The target was Rv2170, a GCN5-like protein acetyltransferase from Actinomycetes; the sequence used may represent a single domain. The binding site comprised a helix and the loop leading into it, together with neighbouring strands and a further loop. The binder was a nanobody (VHH) of 114 residues, with three complementarity-determining regions (CDRs).

Target sequence: MAIFLIDLPPSDMERRLGDALTVYVDAMRYPRGTETLRAPMWLEHIRRRGWQAVAAVEVTAAEQAEAADTTALPSAAELSNAPMLGVAYGYPGAPGQWWQQQVVLGLQRSGFPRLAIARLMTSYFELTELHILPRAQGRGLGEALARRLLAGRDEDNVLLSTPETNGEDNRAWRLYRRLGFTDIIRGYHFAGDPRAFAILGRTLPL

Starting nanobody sequence: QVQLVETGGGLVQPGGSLRLSCTASGFTGRFSLMTWYRQAPGKQRELVAVIFPALRLSNYTDSVRGRFTISRDNTKNMVYLQMNSLKPEDTAVYYCNVGNNKSWGQGTQVTVSS

This is the structural model for those sequences.
């Protein structure tokens, strides 16, 4: 088995949306059917200016053996159709995005002054989704996806939100701390979500 | 409880410079945001400058943009305000703050007088 990282253009993500949502649902341990509920939201995100996605895909030994040369890299077509192990995507923050509006409210409630909020919202990439299938976890794929997704971004910072389940004792938190993310807000509840979230940030480039 | 000590104020002529310093103590760790405020006689305390040290982001109120620079000592919980091209309108007591802390230090008086 060989693992490759690929970029997913909007058309490829739309075509493979079911696979990407399955990675998300399995990684989060959500019930089957959650994919259908989230699909409209992910489709709306794909249309946002500057949206970008990457995936980790798996090429089997049989697929490699069918190549005429075992040292040859898989074709783009082979990679774009390979089983998906992980997915990450994001887009630049902008006024009018629900996530930004919620984060601005959280900053205000936390006592951040207007000038601080304005500066923070000026130039950031939102790391919106980053998920690895459970069987593929523990192999550095999360870091590899984040680094590929964020490579070459022109924004000042990357921002994300993550649940505070068990505080910071989970794989996502260990990754974000290892990548140098720092706290901006803790204990924030997004509208309609009973879970507490942290808002984390990090300078770009990684 | 965080304790804030501001220093570096004084009397200066218009066009002059001062560098204010702020030490925050009574808390271990790092603050995500550091600020400078000022309060002129008979006015409310107003925000002057902000810095997110870990994100390398700063911002200023319009009246000081281009003249003042906020910065931090990476090895200490200290924040600075370099004030250049000072004007009489900059006369105030200057206060720093950190995070969402609600308490204030004594401040440092800056007087710009011809």
């Amino acid at each position: 088995m060989a693992i490759f990282l690929i970029d997913l253009p909007p058309s490829d993500m739309e075509r493979r949306l079911g696979d990407a949502l399955t990675v998300y649902v399995d990684a989060m341990r959500y019930p089957r059917g959650t994919e259908t509920l989230r699909a409209p939201m992910w489709l709306e995100h794909i249309r946002r200016r500057g949206w970008q996605a990457v995936a980790a895909v798996e090429v089997t030994a049989a697929e490699q053996a069918e190549a005429a040369d075992t040292t040859a890299l898989p074709s783009a077509a082979e990679l774009s159709n390979a089983p998906m192990l992980g997915v990450a995507y994001g887009y630049p923050g902008a006024p009018g995005q629900w996530w930004q509006q919620q984060v601005v409210l959280g900053l205000q409630r936390s006592g951040f002054p207007r000038l601080a909020i304005a500066r923070l919202m000026t130039s950031y990439f939102e790391l919106t989704e980053l998920h690895i299938l459970p069987r593929a976890q523990g192999r550095g794929l999360g870091e590899a996806l984040a680094r590929r997704l964020l490579a070459g971004r022109d924004e000042d910072n990357v921002l994300l939100s993550t649940p505070e389940t068990n505080g910071e004792d989970n794989r996502a938190w260990r990754l974000y701390r290892r990548l140098g993310f720092t706290d901006i807000i803790r204990g924030y509840h997004f509208a309609g979500d009973p879970r507490a979230f942290a808002i984390l940030g990090r300078t770009l480039p990684l | 409880q965080v304790q804030l000590v501001e220093t570096g104020g004084g009397l200066v002529q218009p066009g002059g410079s001062l560098r204010l310093s702020c030490t925050a103590s009574g808390f271990t760790g790092r603050f995500s945001l550091m600020t400078w405020y000022r309060q002129a006689p008979g006015k409310q305390r107003e925000l002057v400058a902000v810095i997110f040290p870990a994100l390398r982001l700063s911002n200023y109120t319009d009246s000081v943009r281009g003249r003042f620079t906020i910065s931090r000592d990476n090895t200490k919980n200290m924040v600075y305000l370099q004030m250049n091209s000072l004007k009489p309108e900059d006369t105030a007591v200057y206060y720093c703050n950190v995070g969402n802390n609600k308490s204030w230090g004594q401040g440092t008086q800056v007087t710009v007088s011809s």

Residues were numbered sequentially along each chain, not by an antibody scheme. All structures and binding outcomes described here were computed, and none was measured. Each trial altered the best nanobody available at that point, termed the parent sequence, and was compared with it.

The first trial placed tryptophan in place of Leu55 in CDR2. The leucine had packed against the target's Asn157, Gly201 and Arg202, and its backbone had made a hydrogen bond to Asn157. With this mutation introduced, the predicted affinity of the binder for the target fell sharply. No reliable binding geometry emerged, and the parent sequence was retained. The rigid indole ring was probably too large for a space that leucine filled close against the target's strands.

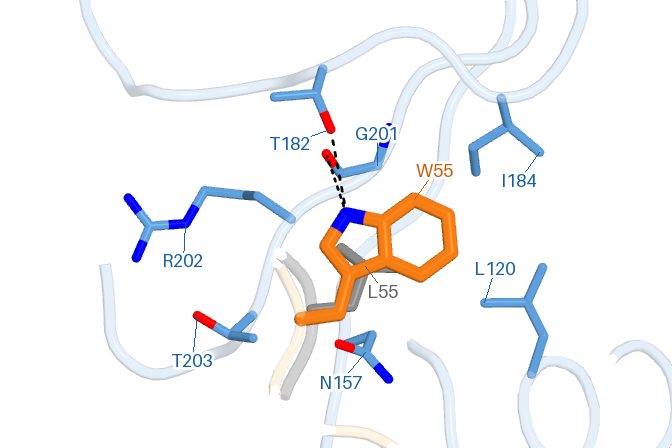
Tryptophan in place of binder Leu55, with the old side chain in gray, the new one in orange and target residues, including Asn157, Gly201 and Arg202, in blue. Here and below, any dashes link polar atoms that lie close in one sampled model; the text counts only contacts that most of the models share.

The second trial combined lysine in place of Leu33 in CDR1 with methionine in place of Val50 and arginine in place of Ala54 in CDR2. On the target, Leu33 had contacted Phe112, Pro113 and Ala116; Val50 had contacted Leu115 and Ala116; and Ala54 had rested on Thr182. Introducing these mutations greatly decreased the predicted affinity, and they were discarded. The variant could not be positioned with confidence. Burying a charged lysine against a nonpolar patch was a plausible cause, although the two other enlarged side chains may also have contributed.

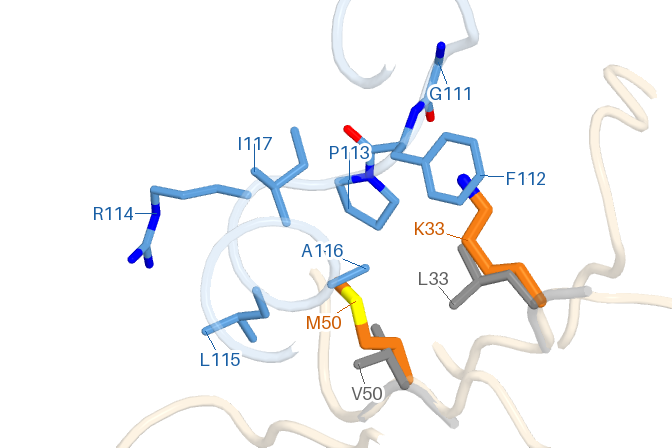
Lysine in place of binder Leu33 and methionine in place of Val50, laid onto the parent's pose beside target Phe112, Pro113, Leu115 and Ala116.

The third trial introduced proline in place of Ser32 in CDR1, and glycine in place of Ala54 and serine in place of Arg56 in CDR2. Ser32 had only grazed the target's Phe112, Asp183 and Ile184, while Ala54 had packed on target Thr182 and Arg56 on target Thr203. The combination was expected to strengthen the complex, and it became the parent sequence. Pro32 packed against the target's Phe112 and Ile184, whereas Gly54 and Ser56 made only marginal contact. The backbone hydrogen bond from binder Leu55 moved from target Asn157 to Thr203, and binder Leu57 lost its contact with target Asp156. The nonpolar proline ring may have suited its hydrophobic neighbours, and the smaller CDR2 residues may have let that loop settle, but these effects were not separated.

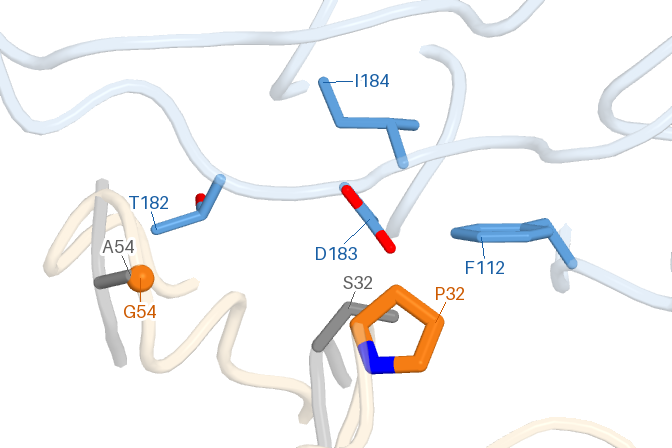
Proline in place of binder Ser32 and glycine in place of Ala54, with target Phe112, Thr182, Asp183 and Ile184.

The fourth trial tested isoleucine in place of Arg30 in CDR1, with tyrosine in place of Phe52 and phenylalanine in place of Ser58 in CDR2. Arg30 had made no persistent contact, Phe52 had packed against the target's Phe112, Ala116 and Leu120, and the Ser58 backbone had hydrogen-bonded to target Arg119. The effect was to reduce predicted binding substantially, so the parent sequence was kept. Ile30 made no lasting contact either, and Phe58 preserved the backbone bond. Tyr52 stayed on target Phe112 and bonded to the backbone of target Asp183, but no longer packed on Ala116 or Leu120. Nearby contacts also shifted: binder Gly54 replaced Leu55 as the partner bonded to target Thr203, and binder Pro32 left target Phe112. The added hydroxyl may have drawn the ring away from the helix, trading nonpolar packing for a polar bond, though it was not tested alone.

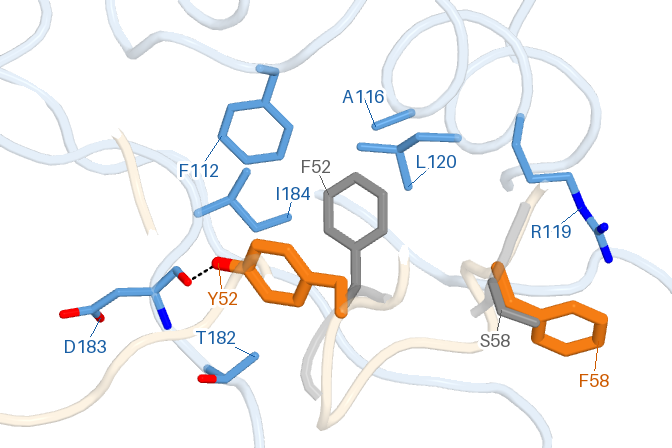
Tyrosine in place of binder Phe52 and phenylalanine in place of Ser58, with target Phe112, Ala116, Arg119, Leu120 and Asp183.

The fifth trial carried tyrosine in place of Thr35 in CDR1, glutamine in place of Leu55 in CDR2 and threonine in place of Asn100 in CDR3. Thr35 and Asn100 had lightly touched the target's Pro113 and Ser110, respectively. Leu55 had packed on target Gly201 and Arg202, with its backbone bonded to Thr203. In comparison to the parent sequence, this binder showed a large loss of predicted affinity and was set aside. It adopted no dependable pose. A polar amide may have replaced the leucine's packing poorly, or the bulky tyrosine may have crowded target Pro113.

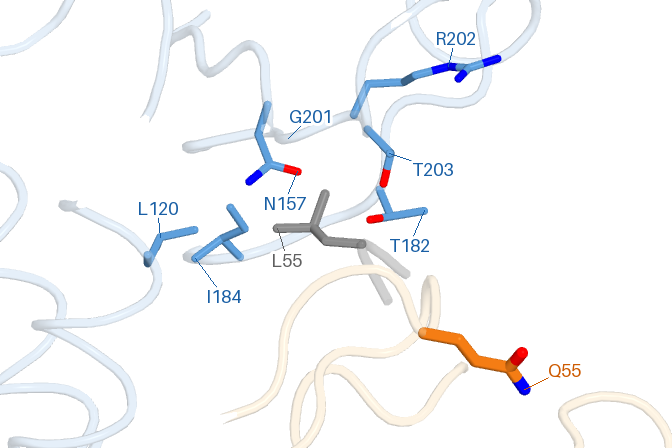
Glutamine in place of binder Leu55, laid onto the parent's pose near target Asn157, Gly201, Arg202 and Thr203.

The sixth trial altered CDR2 alone, with valine in place of Phe52, phenylalanine in place of Leu55 and tyrosine in place of Leu57. Phe52 had contacted the target's Phe112, Ala116 and Leu120; Leu55 had lain along its Gly201, Arg202 and Thr203; and Leu57 had packed on its Arg119, Leu120 and Asn157. With these mutations introduced, the predicted affinity fell steeply, and the parent sequence stood. The binding geometry was uncertain. Removing a ring at one position and adding rings at two others probably spoiled the fit, even though the loop remained largely hydrophobic.

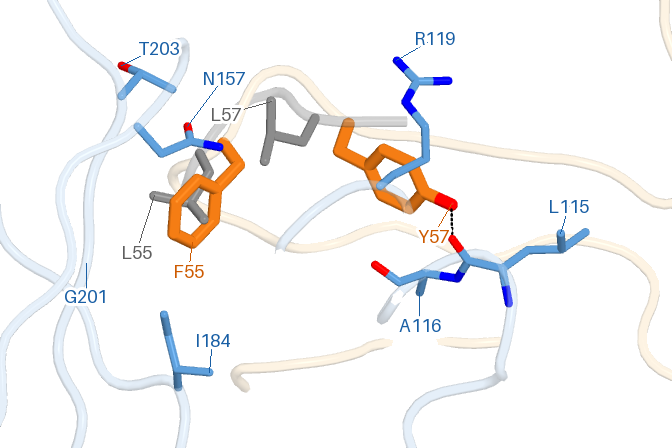
Phenylalanine in place of binder Leu55 and tyrosine in place of Leu57, with target Arg119, Asn157, Ile184, Gly201 and Thr203.

The seventh trial used tyrosine in place of Thr35, methionine in place of Phe52 and alanine in place of Ser58. Thr35 had skimmed target Pro113, Phe52 had sat against target Phe112, Ala116 and Leu120, and Ser58 had bonded through its backbone to target Arg119. Introducing this set markedly decreased the predicted affinity, and it was not kept. No credible pose was obtained. Flexible methionine may have been a poor substitute for a flat ring, but Tyr35, shared with the fifth trial, was an equally possible cause.

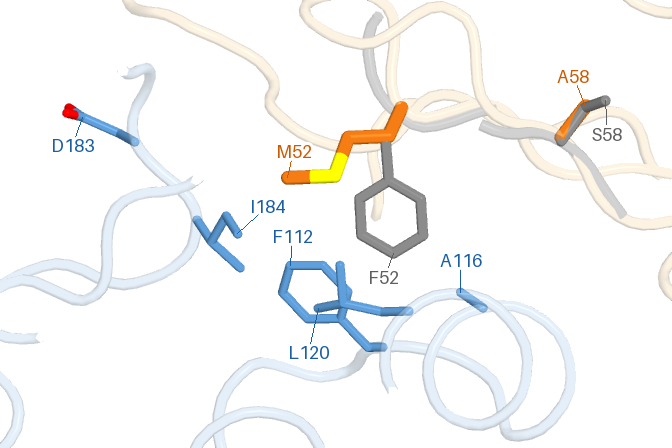
Methionine in place of binder Phe52 and alanine in place of Ser58, laid onto the parent's pose with target Phe112, Ala116 and Leu120.

The eighth trial introduced isoleucine in place of Thr28 in CDR1, threonine in place of Pro53 in CDR2 and glycine in place of Asn100 in CDR3. Neither Thr28 nor Pro53 had consistently touched the target, and Asn100 had only brushed its Ser110. These mutations were expected to strengthen the complex, and all were carried forward. The new residues made essentially the same minimal contact as the old, so the contacts did not explain the gain. An indirect effect on loop conformation was possible.

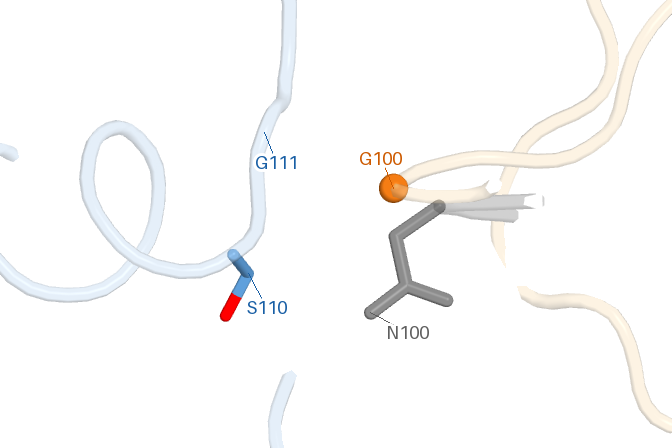
Glycine in place of binder Asn100, beside target Ser110 and Gly111.

The ninth trial placed histidine in place of Leu57, which in the new parent sequence had packed against the target's Arg119 and Leu120. This mutation acted to reduce predicted binding severely and was rejected. The variant had no well-defined position on the target. A rigid, polar imidazole was probably ill suited to a surface formed by a leucine and the aliphatic part of an arginine.

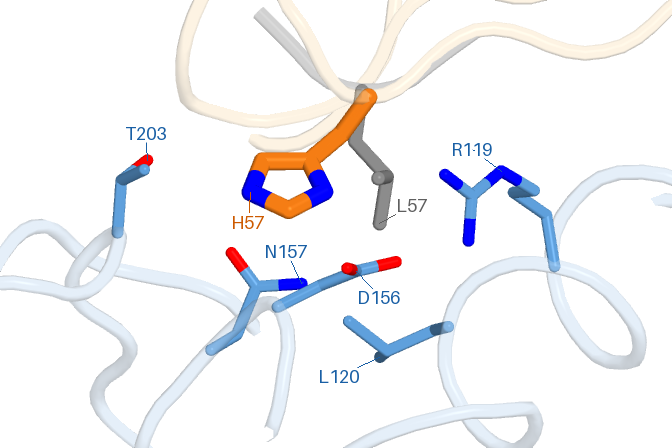
Histidine in place of binder Leu57, laid onto the parent's pose with target Arg119, Leu120, Asp156 and Asn157.

The tenth trial tested serine in place of Phe52, whose ring had lain against the target's Phe112, Ala116 and Leu120. Compared with the parent sequence, the binder carrying serine showed a pronounced loss of predicted affinity, and phenylalanine was retained. No pose could be assigned with confidence. The small, polar side chain presumably left this hydrophobic surface unfilled. Because the mutation was made alone, it gave the clearest evidence that the modelled interface depended on this position.

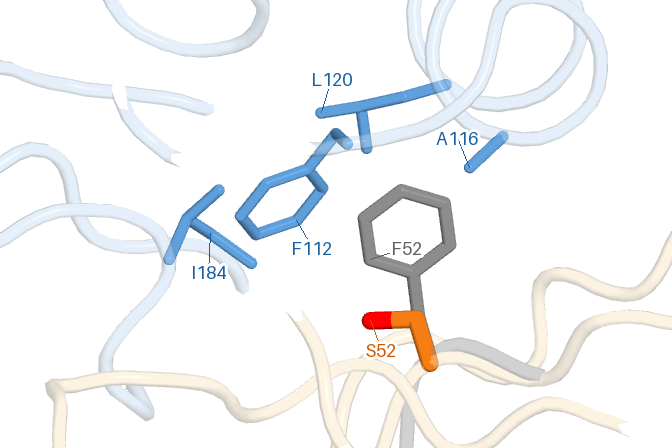
Serine in place of binder Phe52, laid onto the parent's pose with target Phe112, Ala116, Leu120 and Ile184.

The eleventh trial placed proline in place of Gly99, a CDR3 residue that had made no stable contact with the target. With proline introduced, the predicted affinity rose, and the variant became the parent sequence. Pro99 packed on Gly111 and Phe112 in the target's loop. Binder Thr35 now packed on target Pro113 and binder Leu55 on target Asn157, while the backbone bond to target Thr203 passed from Leu55 to Ser56. The proline probably supplied nonpolar surface where glycine had offered almost none, and it may also have stiffened CDR3.

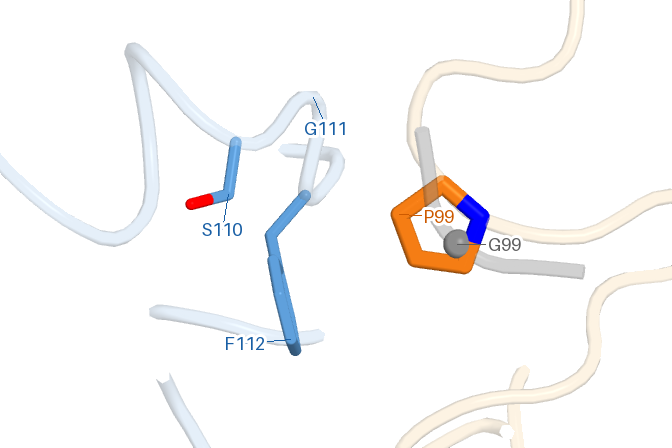
Proline in place of binder Gly99, with target Ser110, Gly111 and Phe112.

The twelfth trial introduced leucine in place of Val50, which had packed on the target's Ala116. Introducing this mutation left the predicted affinity essentially unchanged, so valine was kept. Leu50 reached target Leu115 as well as Ala116, but packing was lost between binder Thr35 and target Pro113 and between binder Leu57 and target Asn157. The slightly larger aliphatic side chain appeared to be accommodated, with its added contact perhaps offset by those losses.

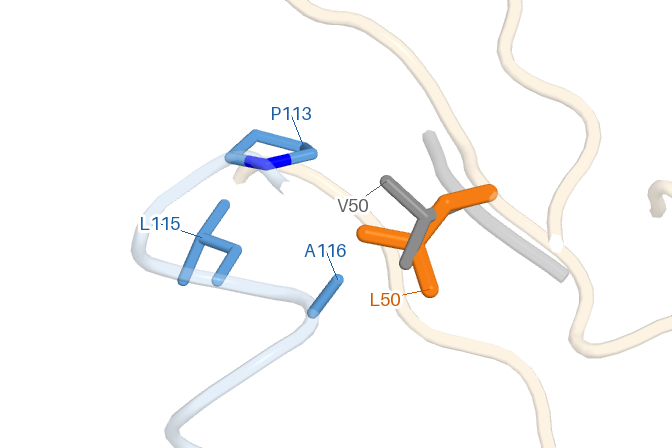
Leucine in place of binder Val50, with target Pro113, Leu115 and Ala116.

The thirteenth trial tested glutamine in place of Gly100, which had made only glancing contact with the target's Ser110 and Gly111. The mutation was expected to leave the complex about as stable as before and was not adopted. Gln100 packed on target Ser110 and hydrogen-bonded to the backbone of target Arg109, while binder Thr35 ceased to pack on target Pro113. A hydrogen bond at the edge of an interface competes with water, which may explain why this one brought no net benefit.

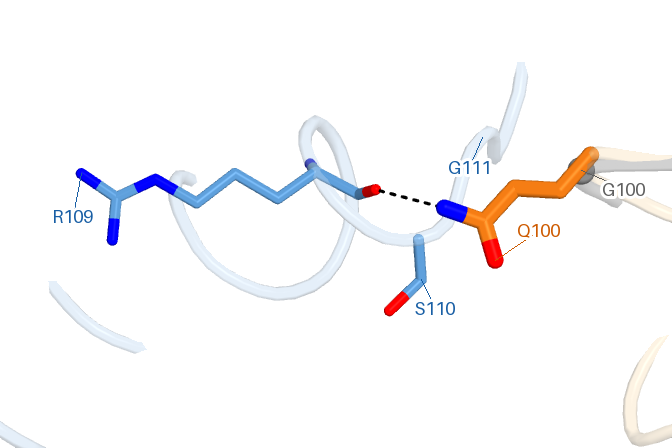
Glutamine in place of binder Gly100, with target Arg109, Ser110 and Gly111.

The fourteenth trial combined isoleucine in place of Gly54, alanine in place of Ser58 and glutamine in place of Asn59, all in CDR2. Gly54 had grazed the target's Thr182 and Thr203, and the Ser58 backbone had bonded to its Arg119. Asn59 had packed on the same arginine and hydrogen-bonded to the backbone of target Leu115. Together, the mutations reduced predicted binding, and the parent sequence was retained. Ile54 packed on target Thr182, and Ala58 kept the backbone bond. Gln59 packed on target Leu115 and Arg119 but lacked the asparagine's hydrogen bond. The bond from binder Ser56 to target Thr203 also disappeared, as did the packing of binder Thr35 on target Pro113. The longer amide may have overshot its partner, and isoleucine may have displaced the loop, but neither effect was isolated.

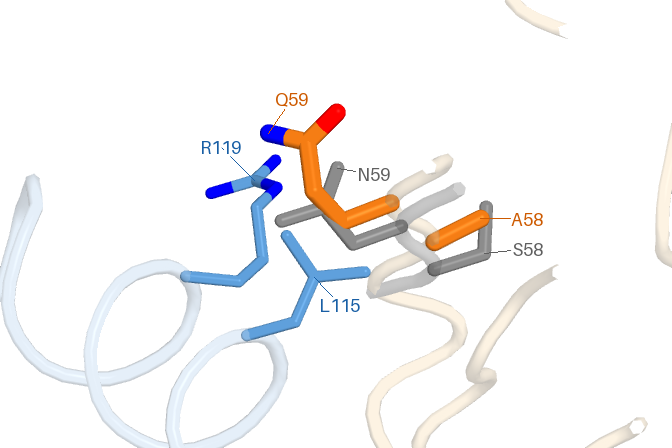
Glutamine in place of binder Asn59 and alanine in place of Ser58, with target Leu115 and Arg119.

The fifteenth trial placed methionine in place of Leu57, which had packed against the target's Arg119, Leu120 and Asn157. Relative to the parent sequence, this binder showed no appreciable change in predicted affinity, and leucine was kept. Met57 contacted the same target residues, although binder Leu55 lost its packing on target Asn157. Taken with the histidine and tyrosine variants, this suggested that the position suited a nonpolar, non-aromatic side chain of roughly leucine's size.

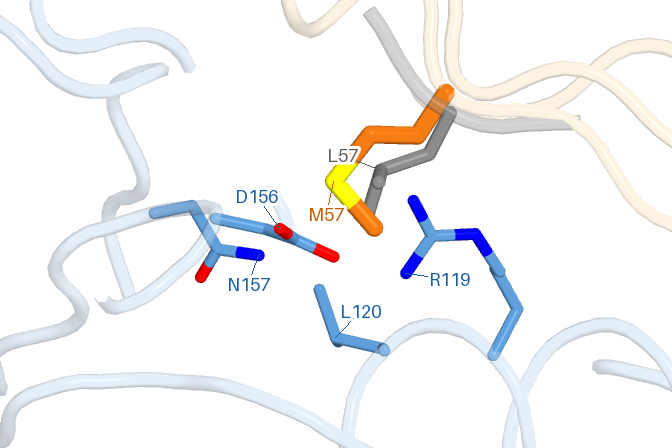
Methionine in place of binder Leu57, with target Arg119, Leu120, Asp156 and Asn157.

The best design overall was the one produced in the eleventh trial. It differed from the starting nanobody by Ile28, Pro32, Thr53, Gly54, Ser56, Pro99 and Gly100. Its predicted binding was far stronger than that of the start, and its interface was modelled with confidence.

Final nanobody sequence: QVQLVETGGGLVQPGGSLRLSCTASGFIGRFPLMTWYRQAPGKQRELVAVIFTGLSLSNYTDSVRGRFTISRDNTKNMVYLQMNSLKPEDTAVYYCNVPGNKSWGQGTQVTVSS

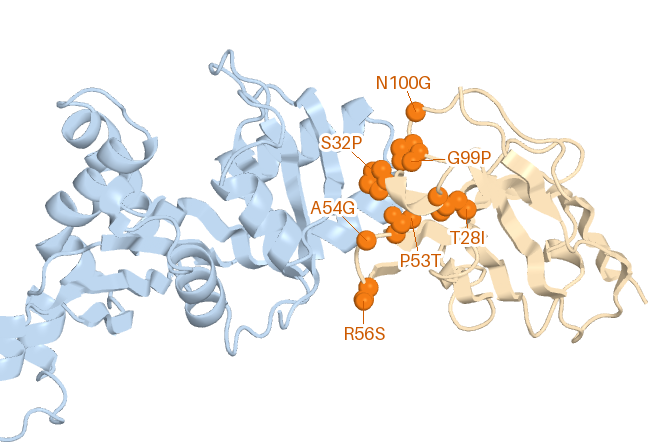
The whole final complex, with the target in pale blue, the binder in pale orange and the side chains that differ from the start as orange spheres.

Overall, the predictions favored close nonpolar packing around the target's Phe112, Pro113, Leu115, Ala116 and Leu120. The binder supplied this through Phe52, supported by Leu33, framework Leu47 and valine or leucine at position 50, with Thr35 adjoining target Pro113. Prolines at binder positions 32 and 99 added packing on target Phe112, although only Pro99 was shown to help by itself. Toward the target's strands and Arg119, the predictions favored leucine at binder position 55 and leucine or methionine at 57. The favored polar contacts were a hydrogen bond from binder Asn59 to the backbone of target Leu115, and bonds from the binder's backbone at positions 56 and 58 to target Thr203 and Arg119, respectively. Small residues at binder positions 54 and 56 accompanied a predicted gain, while position 100 accepted glycine or glutamine.

The changes most clearly disfavored in the binder were serine at position 52, tryptophan at 55 and histidine at 57, and every other replacement tried for Phe52 or Leu55 also belonged to a much poorer variant. Lysine at 33, tyrosine at 35 or 57, and larger residues at 54 appeared only in unfavorable combinations, so the evidence against each was weaker. An added hydrogen bond was not enough to improve predicted binding, and the predictions favored preserving the fitted hydrophobic core while extending nonpolar contact at its edge.